Designing an antibody against antibiotic biosynthesis monooxygenase

The target is antibiotic biosynthesis monooxygenase from Labrenzia sp. VG12: MFAVTVLFQIKEGQMDAFMPLMIDNAQASMRLEPGCRQFDVCCDAARPHDVFLYEIYDDEAAFKAHLQTAHFLSFDAAVADMIREKTVRTYLQVAQ

The starting antibody Fv, numbered sequentially along each chain, is: VH: EVQLVESGGGLIQPGGSLRLSCVVSGFALRFYEMSWIRQAPGKGLEWVSVILVSATTYYADSVKGRFTISRDSSQNTLYLQMNSLRAEDTAVYYCARLQRKDEAWGQGTLVTVSS VL: DIQMTQSPSPLSASVGDRVTITCQASQDIVGILNWYQQKPGKAPKLLIHDASTLQAGVPSRFSGSGSGTDFTFTISSLQPEDIATYYCQQPGENSYTFGGGTKVEIK

Structure prediction before any mutation:
């Protein structure tokens, strides 16, 4: 298994536009990608501009395939101007 | 206890209009894509429409321009507005949350389009 | 749009028989294909997702296999409660497609 974490810091006033697009991408990934095992979208009122993703793929190739999907590319383009900062980390070992 | 309850079906003449409702409970509608699926008597399943969390909508070619999917997230209710109804629209209409690992379907509401 | 061709339809078999239903996609759908059971007067029930993964609580006599364009659903030993119509289903980018269905009847 291959895990990916993403922390988005969203620009002020952009969360209401960002979150529905983020959830659409998460649900499309689960629906359309056989290599996507889990895709969690997390937020917390204490950090109202943060959105945290926890993603699990079969392997790194499945994650690279995710980055080439129409739903990801559409999401990425649509939200580009809403993001103040994006931090991505990857993990080769996952214990469940 | 996820539940989906459709209503608003009935008998209507060709060219008429109906609005179907689907009241959901056990989950917040605003976080899920939602679909309408129909089944003509004695026939197979046909997907009709989907509304995404972003409110983007898609329709089967057979209903495009006549049907409108919408929702009221504050009332946890999904809608299907059906205009210019035809005899071939006669079916049981299901609302569904089509999610690969945790699907939910209603029991359906019958729409009959007949003179 | 992707077309799903399902066969046979209908199908008659005896209790205890091995039943096989096939579904062919008009183009490569990799491994995202679902199988549904629908009993008369009831809403469809998802049995198998991702071609071969059983939903929780689904009996082990049900199985699925395949990838690409050709998929198979099998009941290893048909039971009386398995009388139903079975559908394959494929999610698309902006639509869903069901196969035409296979009505399974007891001889």
């Amino acid at each position: 298994m291959f895990a990916v974490t993403v922390l988005f810091q969203i620009k002020e006033g952009q969360m209401d536009a960002f979150m529905p697009l983020m959830i659409d991408n998460a649900q499309a990934s689960m629906r359309l990608e056989p290599g996507c095992r889990q895709f969690d979208v997390c937020c917390d009122a204490a950090r109202p501009h943060d959105v945290f993703l926890y993603e699990i793929y079969d392997d790194e190739a499945a994650f690279k395939a995710h980055l080439q999907t129409a739903h990801f590319l559409s999401f990425d383009a649509a939200v580009a101007d809403m993001i103040r900062e994006k931090t991505v980390r990857t993990y080769l070992q996952v214990a469940q | 206890e996820v539940q989906l309850v459709e209503s608003g079906g009935g008998l209507i003449q060709p060219g008429g209009s109906l609005r179907l409702s689907c009241v959901v409970s056990g989950f917040a509608l605003r976080f899920y894509e939602m679909s309408w699926i129909r089944q003509a008597p004695g026939k197979g399943l046909e997907w009709v429409s989907v509304i995404l969390v972003s409110a983007t909508t898609y329709y089967a070619d057979s209903v495009k321009g006549r049907f409108t999917i919408s929702r009221d997230s504050s009332q946890n209710t999904l809608y299907l507005q059906m205009n210019s109804l035809r005899a071939e629209d006669t079916a049981v209409y299901y609302c569904a949350r089509l999610q690969r690992k945790d699907e939910a379907w209603g029991q359906g509401t019958l729409v009959t389009v007949s003179s | 749009d992707i077309q799903m061709t399902q066969s046979p339809s209908p199908l008659s078999a005896s209790v205890g028989d091995r039943v096989t239903i096939t579904c062919q996609a008009s183009q490569d759908i990799v491994g995202i294909l679902n199988w549904y059971q629908q009993k008369p007067g009831k809403a469809p029930k998802l049995l198998i997702h991702d071609a071969s993964t059983l939903q929780a609580g689904v009996p082990s006599r049900f199985s699925g296999s395949g990838s690409g364009t050709d998929f198979t659903f099998t009941i290893s030993s048909l039971q009386p409660e398995d009388i139903a119509t079975y559908y394959c289903q494929q999610p698309g980018e902006n639509s869903y497609t069901f196969g035409g269905g296979t009505k399974v009847e007891i001889k």

All structures and outcomes here are computed predictions, with no experimental check.

What happens when the starting design, our first parent, receives heavy F31Y/light G92L? The modelled interface deteriorates, so the parent stays. In CDR-H1, tyrosine copies phenylalanine's packing against target I23 and its backbone hydrogen bond to target Q27. In CDR-L3, glycine grazes target R31 and L32, while leucine grazes only L32. Light N94 gains a hydrogen bond to target R31, and these contacts offer no clear reason for the decline.

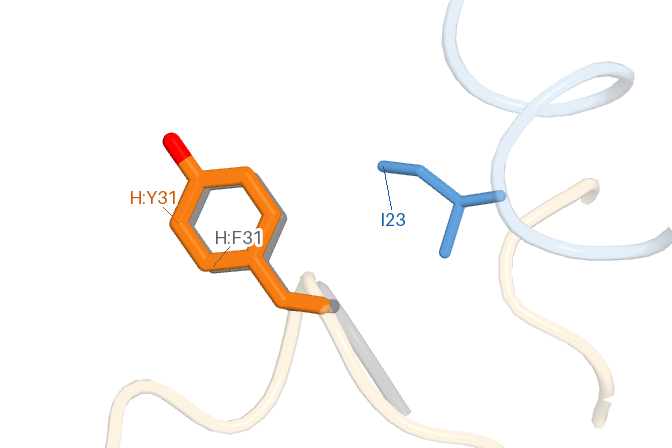
Heavy F31Y beside target I23, with the old side chain gray, the new one orange and target residues blue. Throughout, dashed lines are the polar contacts of just the one model drawn; some don't hold up in repeat predictions, and the text doesn't count them.

How does heavy V53W/light Y96R fare? It is predicted to be severely damaging, with no reliable binding pose. In the parent, heavy V53 of CDR-H2 rests on target P20 and I23 and makes a backbone hydrogen bond to D24, while light Y96 of CDR-L3 lies against target R31. Tryptophan may crowd the target helix, and arginine may repel R31, but the pair cannot be separated.

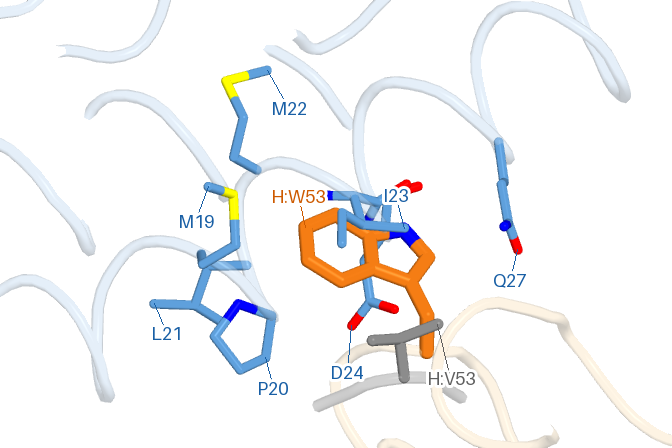
Heavy V53W, laid onto the parent's pose, near target P20, I23 and D24.

What does heavy F31Y do alone? It is predicted to be tolerated, without a gain that would replace the parent. Packing on target I23 and the backbone bond to Q27 persist, so the added hydroxyl seems to matter little. The first trial's decline therefore probably involves light G92L, alone or in combination.

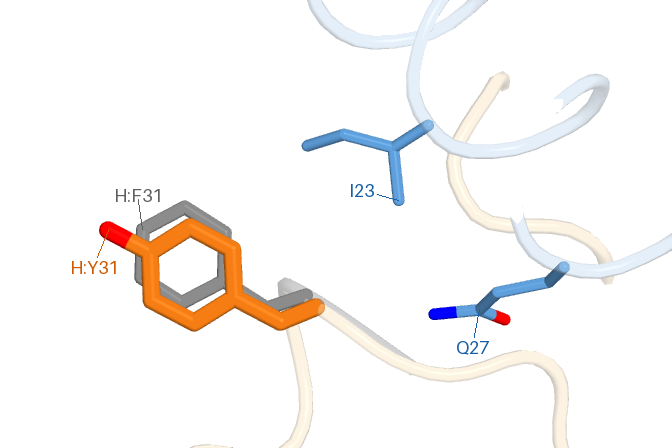
Heavy F31Y with target I23 and Q27.

And heavy L52V/light G92Y? The score is about level, and the parent remains. The smaller valine in CDR-H2 still packs against target D24, and tyrosine, like glycine, only brushes target R31 and L32. Light P91 and N94 gain hydrogen bonds to R31, the former through its backbone, yet these bring no overall benefit.

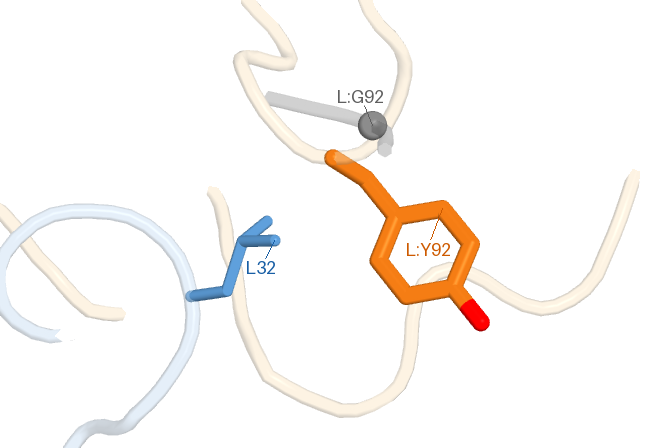
Light G92Y beside target L32.

What comes of heavy E33L/V53E with light G92S? The modelled interface deteriorates sharply, and the antibody cannot be placed with confidence. The parent's heavy E33, in CDR-H1, forms a salt bridge with target R31 and a backbone hydrogen bond to Q27. Leucine removes that charge, glutamate at heavy 53 brings a charge to a nonpolar contact, and serine alters a marginal one. Any of them could contribute.

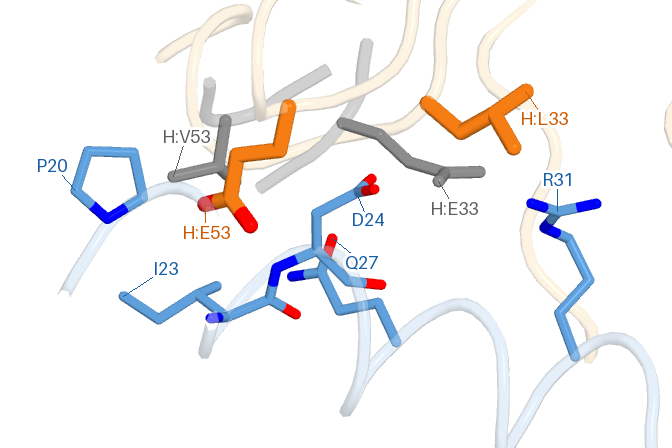
Heavy V53E and E33L among target P20, I23, D24, Q27 and R31.

Where does heavy E33D/light I32H lead? This variant is far inferior by the score and has no dependable pose. Aspartate keeps the negative charge but is one carbon shorter, so it may reach target R31 poorly. Light I32, in CDR-L1, packs against target L32 and P34 in the parent, a nonpolar patch that may suit histidine less well.

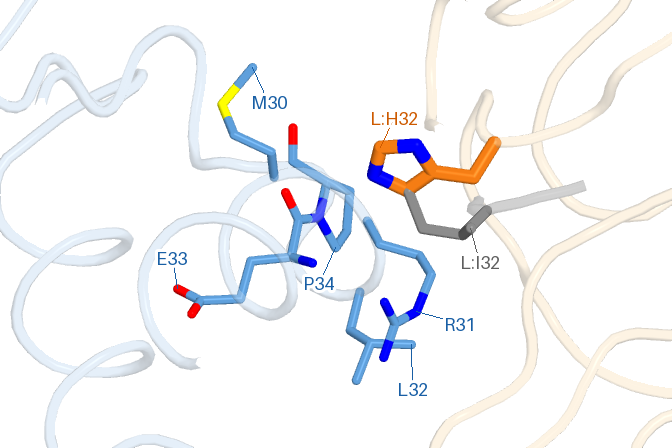
Light I32H near target L32, E33 and P34.

What about heavy E33N by itself? It is predicted to be highly damaging, again leaving the pose uncertain. This time one mutation is responsible. Asparagine is both neutral and shorter than glutamate, so the trial cannot distinguish lost charge from lost reach toward target Q27 and R31.

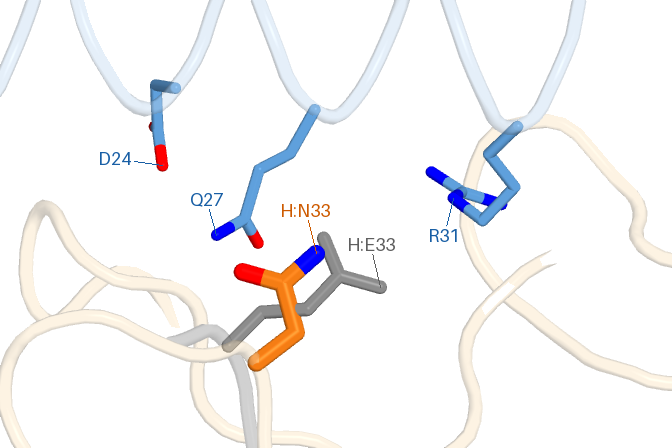
Heavy E33N with target D24, Q27 and R31.

How is heavy F31M/V53L received? The modelled interface deteriorates greatly, and no convincing pose emerges. Both original residues touch target I23, and both replacements remain hydrophobic, so that property alone is insufficient. Leucine extends farther than valine and might fit poorly against target P20 and I23, although methionine could share the blame.

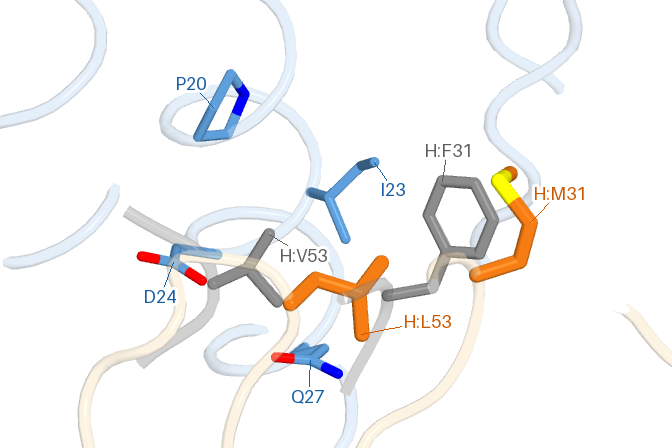
Heavy V53L and F31M near target P20, I23, D24 and Q27.

What is the effect of heavy V53E alone? It is far inferior by the score, with no trustworthy placement. Glutamate would put a negative charge against nonpolar target P20 and I23, close to acidic D24. Like tryptophan and leucine, it is also larger than valine, so a tight space may be the common problem.

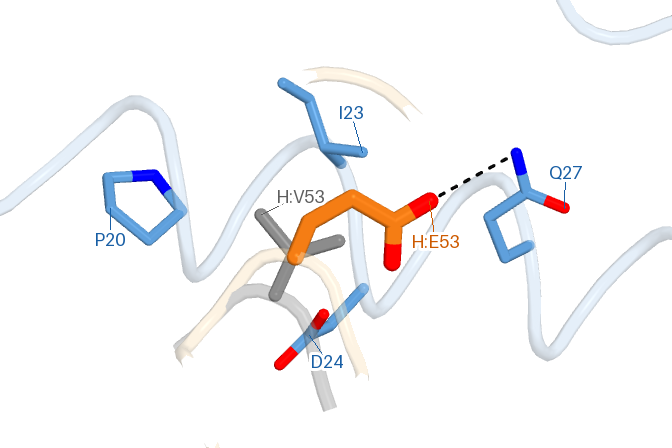
Heavy V53E facing target P20, I23 and D24.

What follows from heavy V53W/S54G? The pair is predicted to be very damaging, and the pose is unresolved. The parent's heavy S54 hydrogen bonds to target D24 through both backbone and side chain. Glycine removes the hydroxyl and may loosen CDR-H2, and any room it frees evidently does not rescue the tryptophan variant.

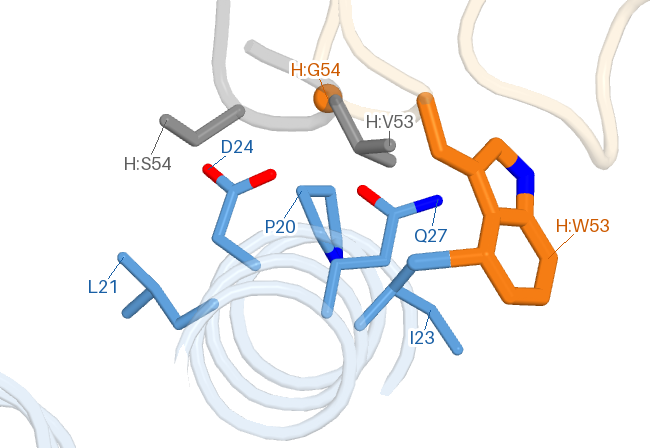
Heavy V53W and S54G beside target P20, L21, I23 and D24.

How does heavy F31L compare? The modelled interface improves, and this design becomes the parent. Leucine keeps the backbone hydrogen bond to target Q27 but gives up the packing on I23. The contacts do not explain the gain, though they show that an aromatic ring is unnecessary here.

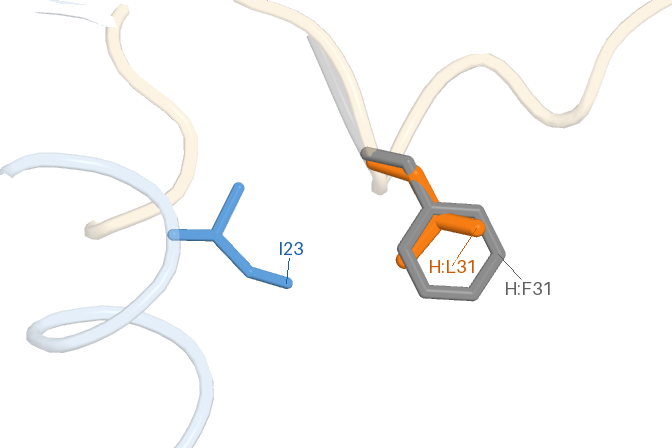
Heavy F31L beside target I23.

What do heavy L31V/Y32T and light E93L bring? Together they are inferior by the score, so the parent stands. Valine restores packing on target I23 and keeps the bond to Q27, which threonine, like tyrosine, barely reaches. In CDR-L3, light 93 trades a backbone hydrogen bond to target R31 for packing on L32. Losing that bond, or an acid near arginine, might outweigh the new packing, but no mutation is isolated.

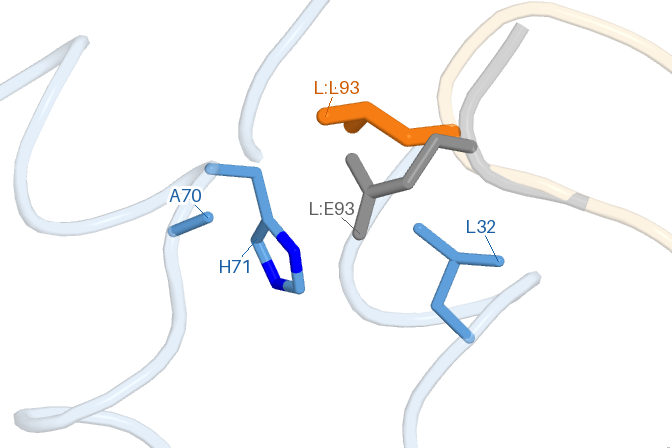
Light E93L with target L32, A70 and H71.

What results from heavy E103T/light Y96W? The pair is predicted to be advantageous and is carried forward. Heavy 103, in CDR-H3, has no steady target contact before or after. Tryptophan lies against target R31 as tyrosine does, and light V30 gains packing on target P34. Meanwhile, heavy L31 and E33 lose their backbone bonds to Q27, and heavy E33 loses its salt bridge to R31. The gain is hard to explain from these contacts, but the salt bridge appears dispensable in this setting.

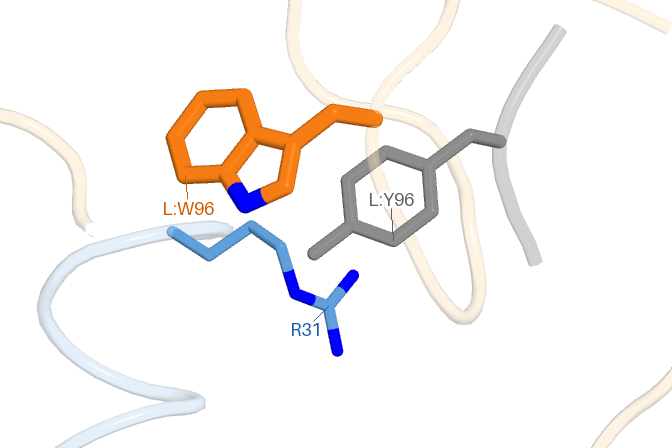
Light Y96W against target R31.

How about heavy Y32F/E33M with light W96Y? The modelled interface improves, giving a new parent. In the previous one, heavy E33 only packs on target Q27. Methionine makes the backbone hydrogen bond to Q27 and packs against R31, as does the restored light Y96. Heavy F32 now skims Q27, heavy L31 regains its bond there, and light I32 adds packing on target L32 and E33.

Methionine's long, unbranched side chain may lie well along the arginine. That would suggest reach matters more than charge at heavy 33, consistent with the poor showing of variants carrying the shorter leucine, aspartate or asparagine. Still, the three mutations share the credit.

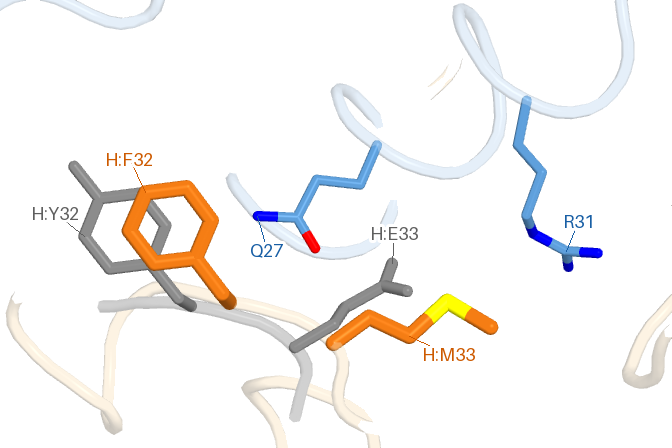
Heavy E33M and Y32F with target Q27 and R31.

What changes with heavy F32S/light V30H? The variant is inferior by the score and is set aside. Serine still grazes target Q27, and histidine in CDR-L1 still packs on target P34. The losses lie elsewhere: heavy M33 drops its backbone bond to Q27, and light P91 its packing on target L32. The ring at heavy 32 may support CDR-H1, although histidine could also shift the fit.

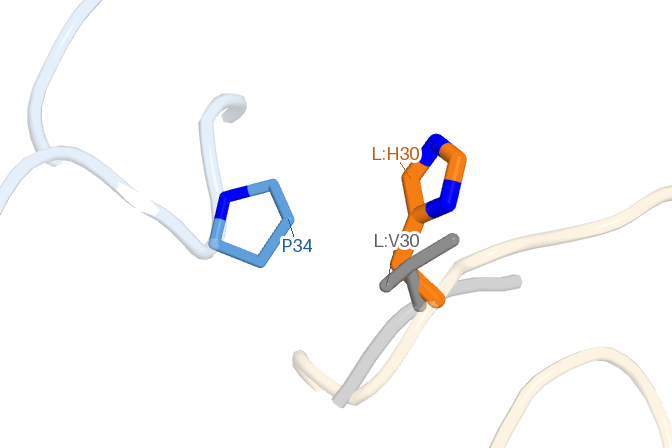
Light V30H beside target P34.

And what of heavy S54I with light S95L/Y96Q? The combination is predicted to be strongly damaging, so the parent is kept. Heavy 54 exchanges its hydrogen bonds to target D24 and its packing on P20 for packing on L21 and D24. Heavy L52 and V53 lose their D24 contacts too. In CDR-L3, light 95 loses its slight touch on target R31 and light 96 its packing there, while light I32 leaves target L32. Removing both a hydroxyl suited to aspartate and a ring suited to arginine plausibly weakens both ends of the modelled interface.

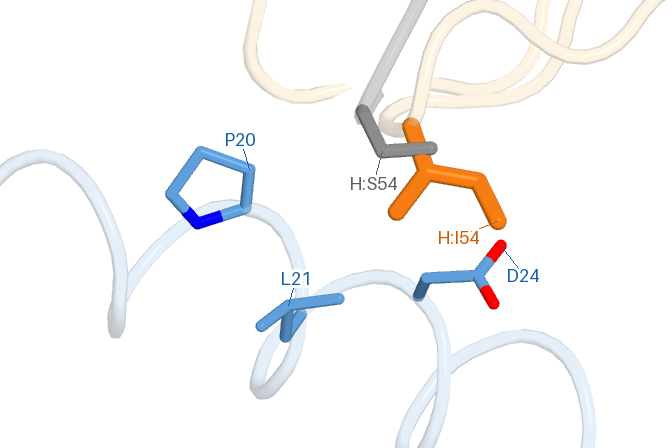
Heavy S54I near target P20, L21 and D24.

The best design, far superior to the start by the score and with a confidently predicted interface, carries heavy F31L/Y32F/E33M/E103T and the original light chain: VH: EVQLVESGGGLIQPGGSLRLSCVVSGFALRLFMMSWIRQAPGKGLEWVSVILVSATTYYADSVKGRFTISRDSSQNTLYLQMNSLRAEDTAVYYCARLQRKDTAWGQGTLVTVSS VL: DIQMTQSPSPLSASVGDRVTITCQASQDIVGILNWYQQKPGKAPKLLIHDASTLQAGVPSRFSGSGSGTDFTFTISSLQPEDIATYYCQQPGENSYTFGGGTKVEIK

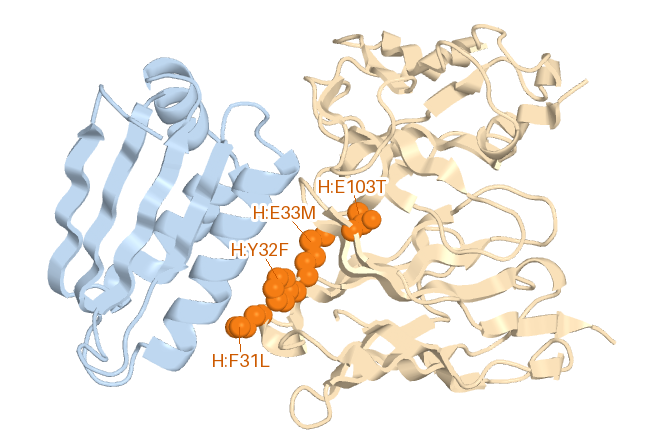
The final complex, with the target pale blue, the antibody pale orange and side chains that differ from the start as orange spheres.

What, then, does this target want? Along its helix, the predictions favor compact valine at heavy 53 against P20 and I23, serine at heavy 54 bonding to D24, and an aliphatic neighbor at heavy 52. Target Q27 takes backbone bonds from heavy 31 and 33, where leucine and long, flexible methionine do best, with an aromatic residue between them. Target R31 is met by heavy M33, an aromatic ring at light 96, light P91 and the backbone of light G92 and E93.

Around the adjoining target loop, the predictions favor aliphatic light V30 and I32 on the L32 to P34 patch. Heavy R100, never varied, hydrogen bonds to the backbone of target M30, E33, P34 and C36. The modelled results argue against larger or acidic residues at heavy 53, shorter ones at heavy 33, and removing the hydroxyl at heavy 54 or the ring at light 96, though most of those warnings rest on combined mutations.